The target was the sulfurtransferase TusA from Burkholderiales, with the sequence: MEFQKEVDASGLNCPLPILRAKKALAEMQSGEVLHIIATDPGSARDFSAFAKQTGNELIESREEGKTFHFLMRRR

The starting binder was a nanobody (VHH), with the sequence: EVQLVESGGGLVQPGGSLTLSCAASGFTIIDLVLAWYRQAPGKKRELVAFIDTDGDTFYMDSVKGRFTISRDNAKNSVYLQMNSLRAEDTAVYYCAADDERTGRQSWGQGTLVTVSS

The site on TusA comprised a loop from Leu12 to Pro15 and two helical stretches, one presenting Leu16, Ile18, Leu19, Arg20 and Lys22, the other Arg45, Asp46, Ala49, Phe50, Lys52 and Gln53. The nanobody met it with CDR2, CDR3 and framework residues. Numbering is sequential along each chain and follows no antibody scheme. All structures and effects on binding were computed, and are plausible estimates rather than measurements.

Applied together to the starting binder, isoleucine 30 to arginine and aspartate 98 to threonine were predicted to benefit binding. Position 30, in CDR1, made no lasting contact in either form. In CDR3, Thr98 lay against target Leu16 as the aspartate had, while binder Glu100 lost a backbone hydrogen bond to target Arg20. An uncharged residue may have suited the leucine better, but neither replacement was tested alone. Both were carried forward.

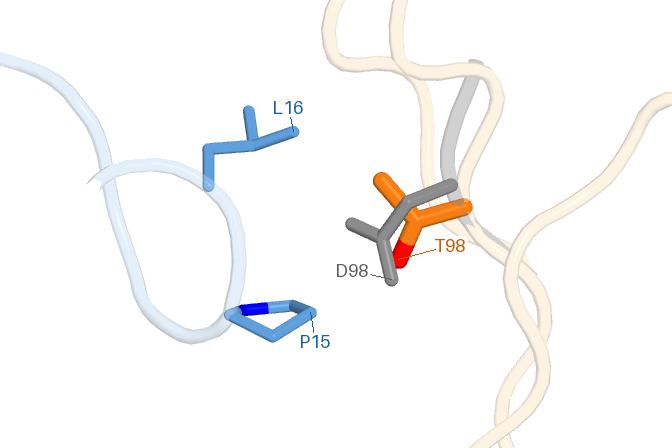
Aspartate 98 to threonine beside target Pro15 and Leu16, with the old side chain gray, the new one orange and target residues blue. Here and below, any dashes link polar atoms that lie close in one sampled model; the text follows the consensus of the predictions, so the two can differ.

By the model's reckoning, the variant with aspartate 52 to tryptophan and threonine 57 to serine was a weaker binder than the running best. In CDR2, Trp52 rested on target Ile18, Leu19 and Lys22 but gave up the salt bridge to that lysine, and binder Phe50 lost touch with target Leu19. Ser57 lost a marginal contact with target Gln53. The added bulk possibly failed to repay the missing charge pair, and the variant was discarded.

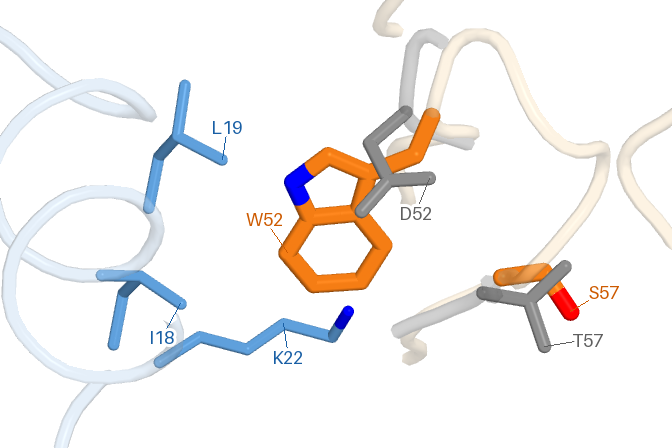
Aspartate 52 to tryptophan and threonine 57 to serine, with target Ile18, Leu19 and Lys22.

With phenylalanine 58 to tyrosine and tyrosine 59 to histidine swapped in, predicted binding ended up much like that of the running best, which was retained. Of target Asp46, Ala49 and Phe50, the ring at CDR2 position 58 now touched only Phe50, while binder Asp54 gained a salt bridge to target Lys22. His59 kept the hydrogen bond to target Gln53, as befits a bond made by the backbone.

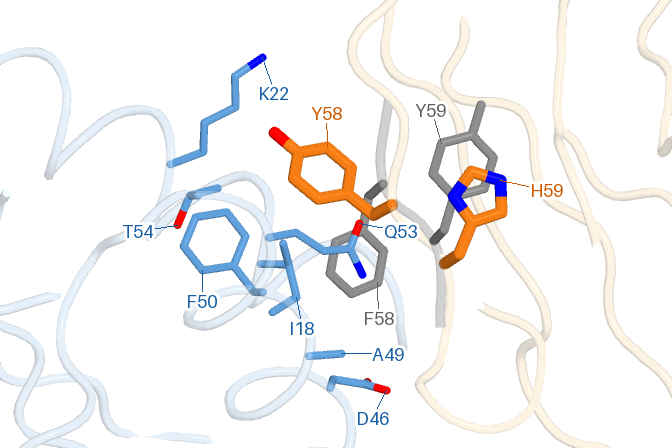
Phenylalanine 58 to tyrosine and tyrosine 59 to histidine, with target residues including Asp46, Ala49, Phe50 and Gln53.

The binder bearing phenylalanine 58 to leucine and glutamine 105 to tryptophan was predicted to hold the target less well than the running best. Leu58 left target Asp46 and reached Ile18 and Gln53. In CDR3, Trp105 lay on target Pro15, sacrificing the glutamine's hydrogen bond to the backbone of target Cys14. Binder Tyr37, Met60 and Thr98 also lost their packing against target Cys14, Arg45 and Leu16, respectively. This variant alone could not apportion the loss, and it was set aside.

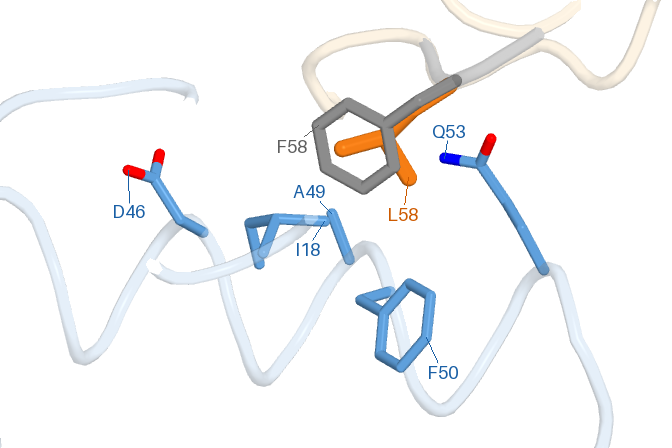
Phenylalanine 58 to leucine, with target Ile18, Asp46, Ala49, Phe50 and Gln53.

Applied alone, phenylalanine 50 to alanine was predicted to be detrimental to binding. This CDR2 ring had covered target Pro15, Ile18 and Leu19, whereas alanine reached only the proline. Binder Val33, Asp52 and Phe58 picked up contacts with the same hydrophobic patch but apparently could not stand in for the ring, so phenylalanine stayed.

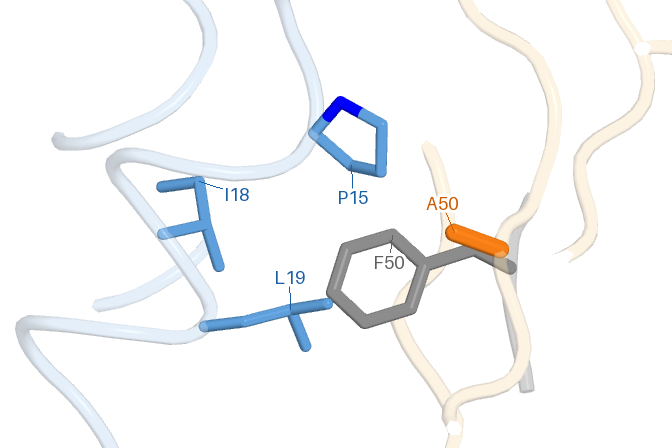
Phenylalanine 50 to alanine, with target Pro15, Ile18 and Leu19.

As modelled, the variant with phenylalanine 50 to leucine and glutamate 100 to methionine was a weaker binder than the running best. Leu50 kept target Pro15 and Leu19 but missed Ile18, and Met100 in CDR3 exchanged a salt bridge with target Lys23 for contact with Leu19. Either loss could have been responsible, and neither replacement was kept.

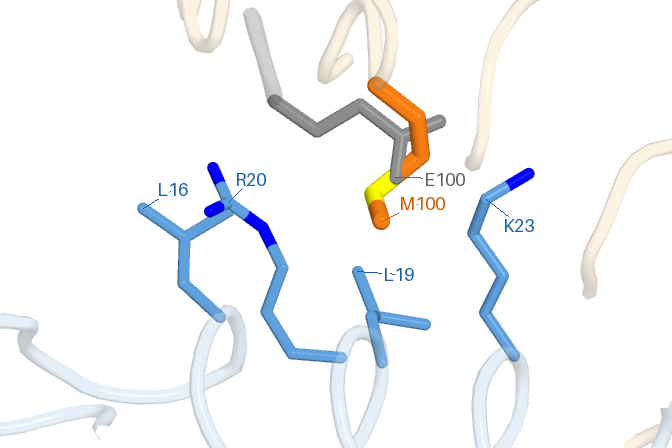
Glutamate 100 to methionine, with target Leu16, Leu19, Arg20 and Lys23.

With phenylalanine 58 to leucine swapped in by itself, the nanobody ended up a far stronger predicted binder and became the running best. Leu58 kept target Ala49 and Phe50, left Asp46, and added Ile18 and Gln53, while binder Asp54 gained a salt bridge to target Lys22. A smaller, branched side chain probably fitted between the helices better than a flat ring. The result also implicated Trp105 in the earlier loss, when it had accompanied this same leucine.

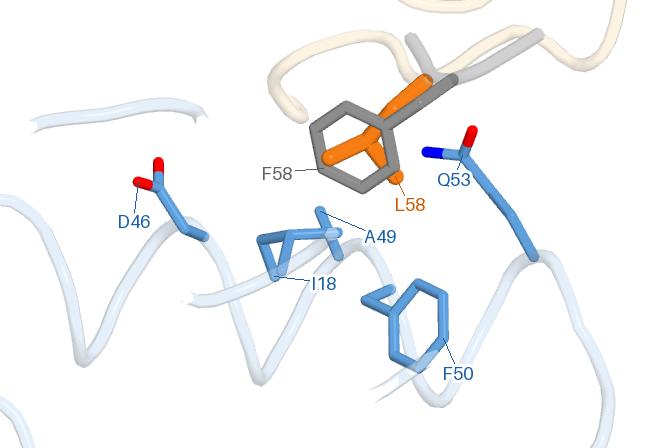
Phenylalanine 58 to leucine, among target Ile18, Asp46, Ala49, Phe50 and Gln53.

The binder bearing leucine 58 to phenylalanine and threonine 98 to aspartate was expected to stick to the target far worse than the running best. Phe58 lost target Ile18, and Asp98 only grazed target Pro15 and Leu16, on which threonine had rested. Binder Phe50 also lost target Leu19, and binder Asp54 its salt bridge. Both reversions plausibly loosened the hydrophobic fit, and they were rejected.

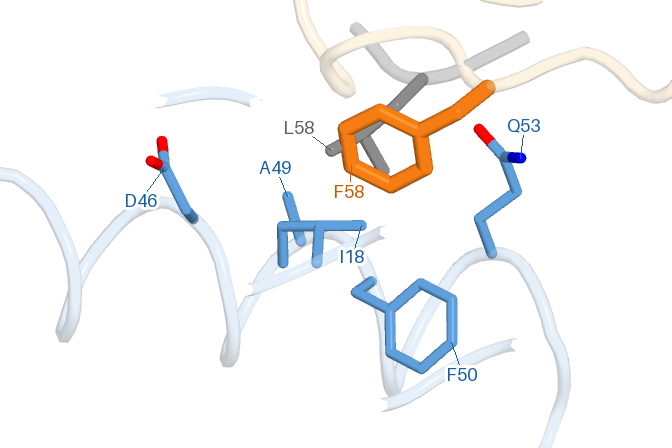
Leucine 58 to phenylalanine, with target Ile18, Asp46, Ala49, Phe50 and Gln53.

Applied to the running best, glycine 103 to glutamate was predicted to be beneficial and was carried forward. Glycine at this CDR3 position had merely brushed target Leu16. Glutamate lay against target Leu12 and Leu16 and formed a salt bridge with Arg20. It appeared to suit this mixed surface by offering methylene groups to the leucines and a carboxylate to the arginine.

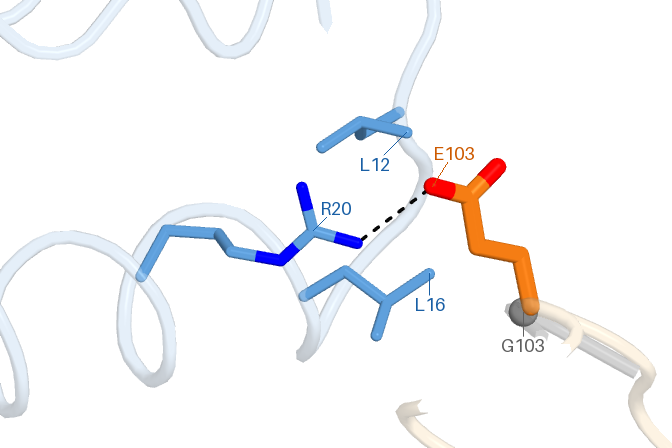
Glycine 103 to glutamate, with target Leu12, Leu16 and Arg20.

By the model's reckoning, the leucine 58 to phenylalanine variant was a far weaker binder than the running best. The ring retained target Ala49, Phe50 and Gln53 but lost Ile18, and new contacts from binder Met60 and Asp61 to target Arg45 and Ala49, respectively, did not compensate. This isolated reversion supported the preference for leucine, which was retained.

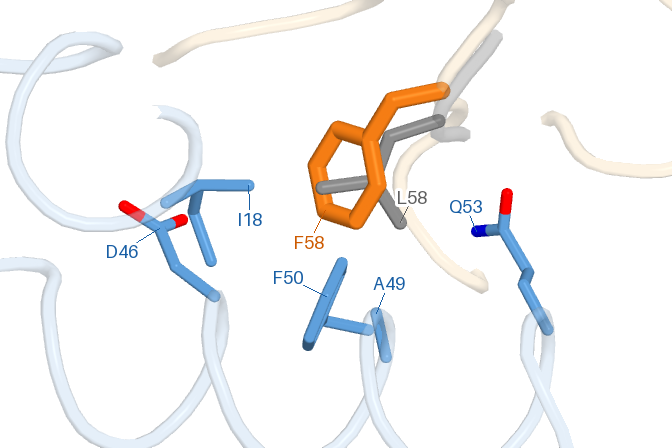
Leucine 58 to phenylalanine, among target Ile18, Asp46, Ala49, Phe50 and Gln53.

With aspartate 54 to glutamate swapped in, the nanobody was computed to bind about as well as the running best. Either acid at this CDR2 position only skimmed target Lys22 in this comparison, so the longer side chain seemed to add nothing. Aspartate stayed.

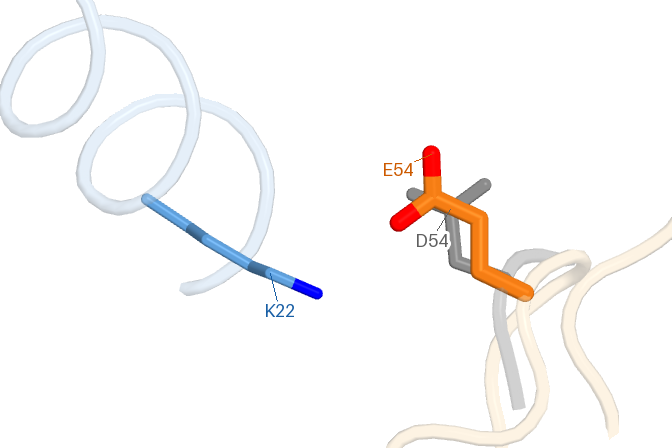
Aspartate 54 to glutamate, with target Lys22.

The binder bearing aspartate 52 to lysine and tyrosine 59 to arginine was predicted to hold the target far less well than the running best. Lys52 touched target Leu19 and Lys22, but put a positive charge beside that lysine where a salt bridge had been. Arg59 preserved the backbone hydrogen bond to target Gln53, while binder Leu58 lost target Ile18 and Ala49. Repulsion was a likely contributor, though it was not isolated, and the pair was dropped.

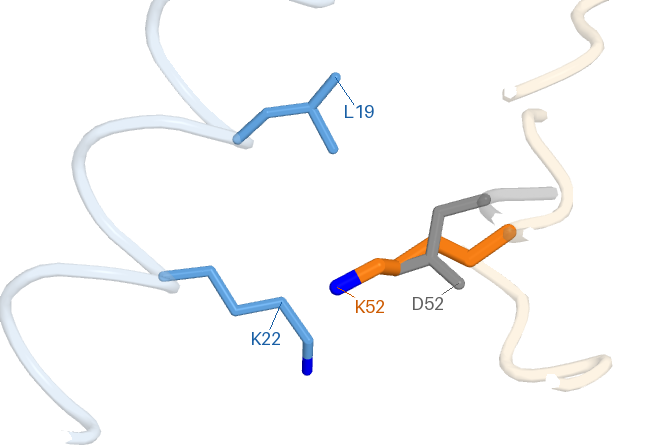
Aspartate 52 to lysine, with target Leu19 and Lys22.

Applied to the running best, arginine 104 to leucine was predicted to be neutral for binding. Neither side chain at this CDR3 position engaged the target consistently, which probably explained the indifference. The replacement was not adopted.

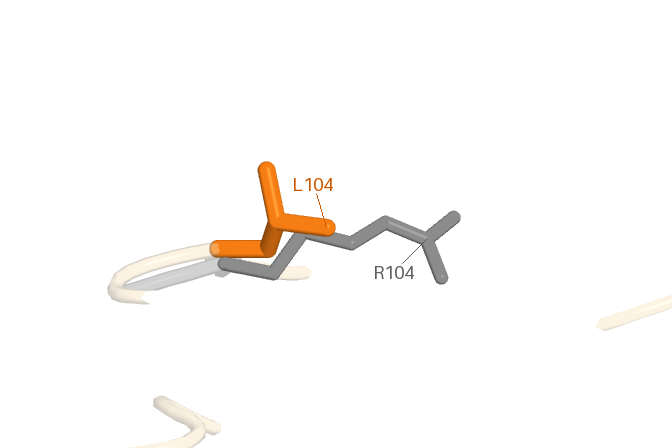
Arginine 104 to leucine, with no target residue near enough to be drawn.

As modelled, the variant with phenylalanine 50 to tryptophan and tyrosine 59 to serine was a far weaker binder than the running best and was discarded. Trp50 still covered target Pro15, Ile18 and Leu19, and Ser59 kept the backbone bond to target Gln53. Elsewhere, binder Leu58 lost target Ile18 and binder Glu103 lost target Leu12. The larger ring may have displaced its neighbours, but contacts at the replaced positions did not explain so large a loss.

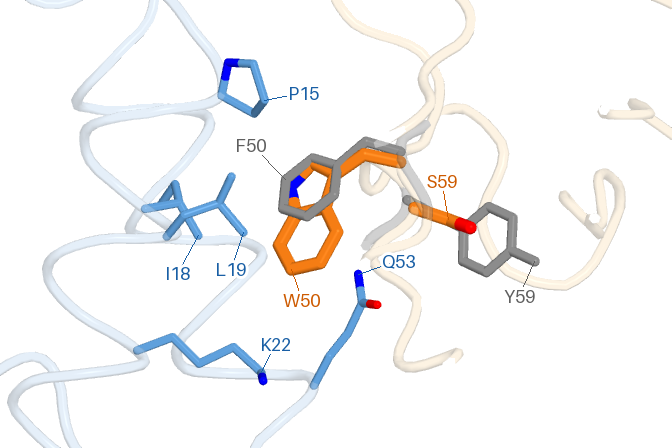
Phenylalanine 50 to tryptophan and tyrosine 59 to serine, with target Pro15, Ile18, Leu19, Lys22 and Gln53.

With aspartate 52 to tyrosine swapped in, the nanobody ended up a far weaker predicted binder. Tyr52 lay against target Leu19 and Lys22 without a salt bridge. Binder Leu58 lost target Ile18 and Ala49, and binder Thr98 lost target Leu16. This single replacement suggested that aromatic bulk was a poor substitute for an acid here, and aspartate was retained.

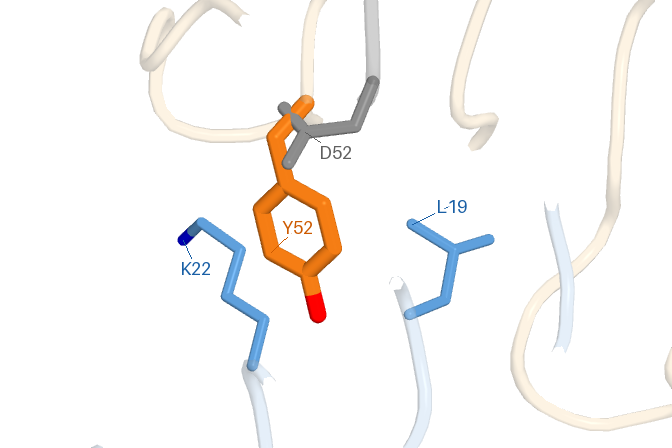
Aspartate 52 to tyrosine, with target Leu19 and Lys22.

The binder bearing aspartate 52 to glutamate was expected to stick about as well as the running best, which remained unchanged. Glu52 touched target Leu19 and Lys22 and preserved the salt bridge. Binder Leu58 again lost target Ile18 and Ala49, although binder Met60 gained target Arg45 and Ala49. The contrast with tyrosine pointed to negative charge as the important property at position 52.

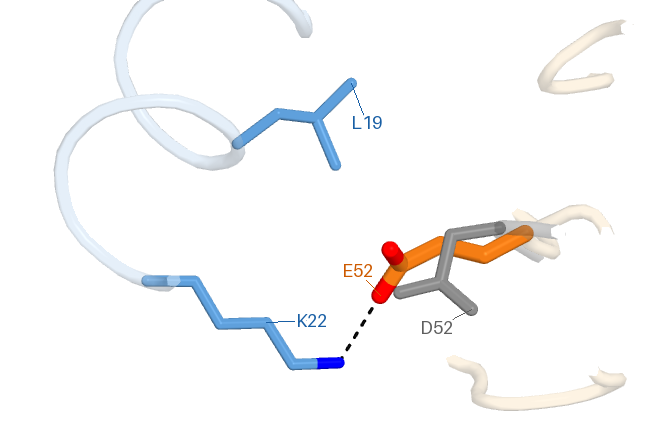
Aspartate 52 to glutamate, with target Leu19 and Lys22.

Applied together, phenylalanine 50 to methionine and aspartate 54 to glutamine were predicted to be highly detrimental. Met50 reached target Pro15 and Leu19 but not Ile18, and Gln54 lost the faint contact with target Lys22. Binder Leu58, Glu100 and Glu103 also parted from target Ile18, Lys23 and Leu12, respectively. Poorer cover of the hydrophobic patch and the loss of an acid may both have counted, and neither replacement was kept.

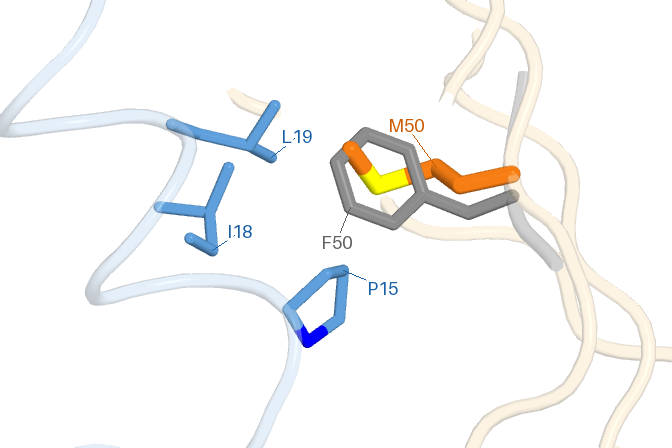
Phenylalanine 50 to methionine, with target Pro15, Ile18 and Leu19.

By the model's reckoning, the variant with threonine 28 to proline and leucine 34 to proline was a stronger binder than the running best, and both were carried forward. Neither CDR1 position held a lasting contact with the target before or after, so contacts did not explain the gain. Proline restricts the backbone and might have altered how the loop was held.

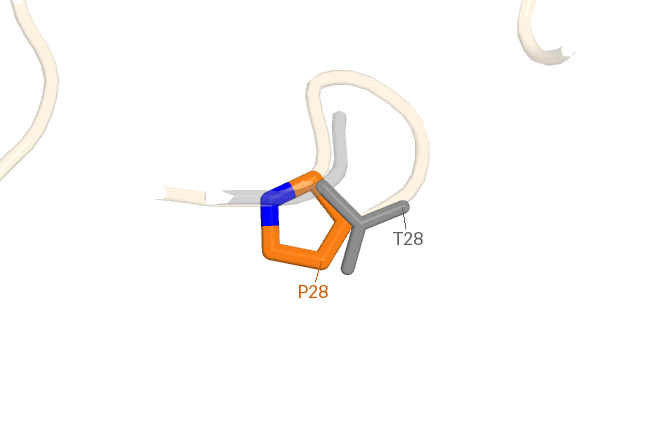
Threonine 28 to proline, with no target residue near enough to be drawn.

With leucine 58 to phenylalanine and glutamate 103 to glycine swapped in, predicted binding ended up far weaker than that of the running best. Phe58 kept target Ala49 and Phe50 but lost Gln53. Gly103 forfeited the salt bridge to target Arg20 and scarcely reached Leu16, while binder Thr98 lost target Pro15. The outcome agreed with the single replacements at both positions, and the variant was rejected.

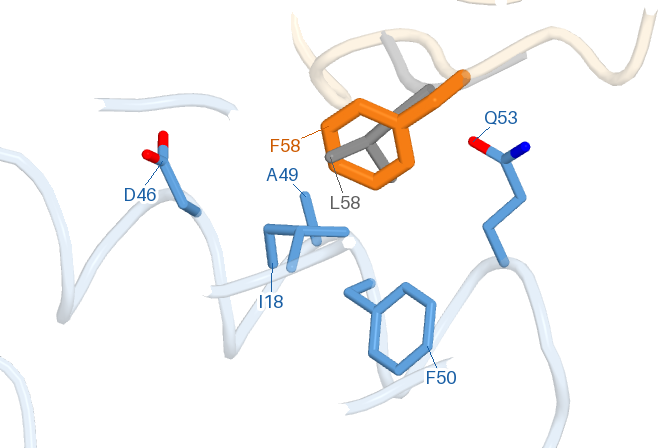
Leucine 58 to phenylalanine, beside target Ile18, Asp46, Ala49, Phe50 and Gln53.

The overall best design differed from the start by Pro28, Arg30, Pro34, Leu58, Thr98 and Glu103. It was predicted to bind far better than the starting nanobody, and its interface was modelled with confidence.

Its sequence was: EVQLVESGGGLVQPGGSLTLSCAASGFPIRDLVPAWYRQAPGKKRELVAFIDTDGDTLYMDSVKGRFTISRDNAKNSVYLQMNSLRAEDTAVYYCAATDERTERQSWGQGTLVTVSS

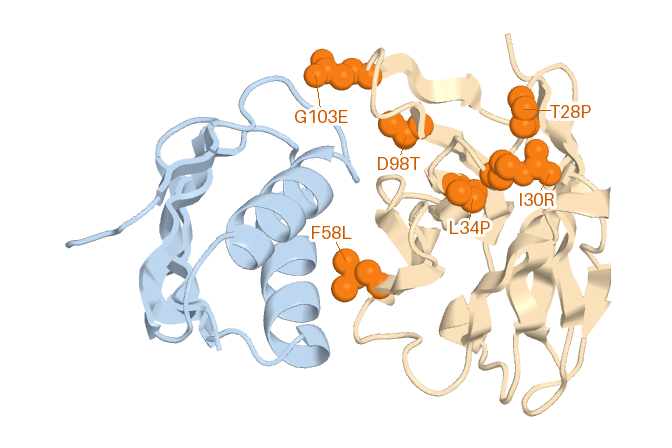
The whole final complex, with the target pale blue, the binder pale orange and side chains that differ from the start as orange spheres.

Taken together, the predictions favored a closely fitted hydrophobic core bordered by acids. At binder position 50 they favored phenylalanine, spanning target Pro15, Ile18 and Leu19. At position 58 they favored leucine over an aromatic ring, against target Ala49, Phe50 and Gln53; its contact with target Ile18 was absent from the final model and so was unlikely to be the whole reason. Around this core they favored aspartate or glutamate at 52, facing target Lys22 alongside binder Asp54 and Asp56, and glutamate at 103, facing target Leu16 and Arg20. Glutamine at 105 bonded to the backbone of target Cys14 and was preferred to tryptophan. Binder Thr98, Arg30 and the CDR1 prolines were supported only in combination.

The framework contacts of binder Tyr37 and Leu47 with target Cys14, binder Glu46 with target Arg45, and binder Asp61 with target Lys52 were present at both start and finish, but those positions were never varied. The predictions argued against a positive or aromatic residue at binder position 52 and against removing the side chain at 103. They also disfavored every variant that replaced binder Phe50, whether with a smaller or a larger residue, although only alanine was tested there alone.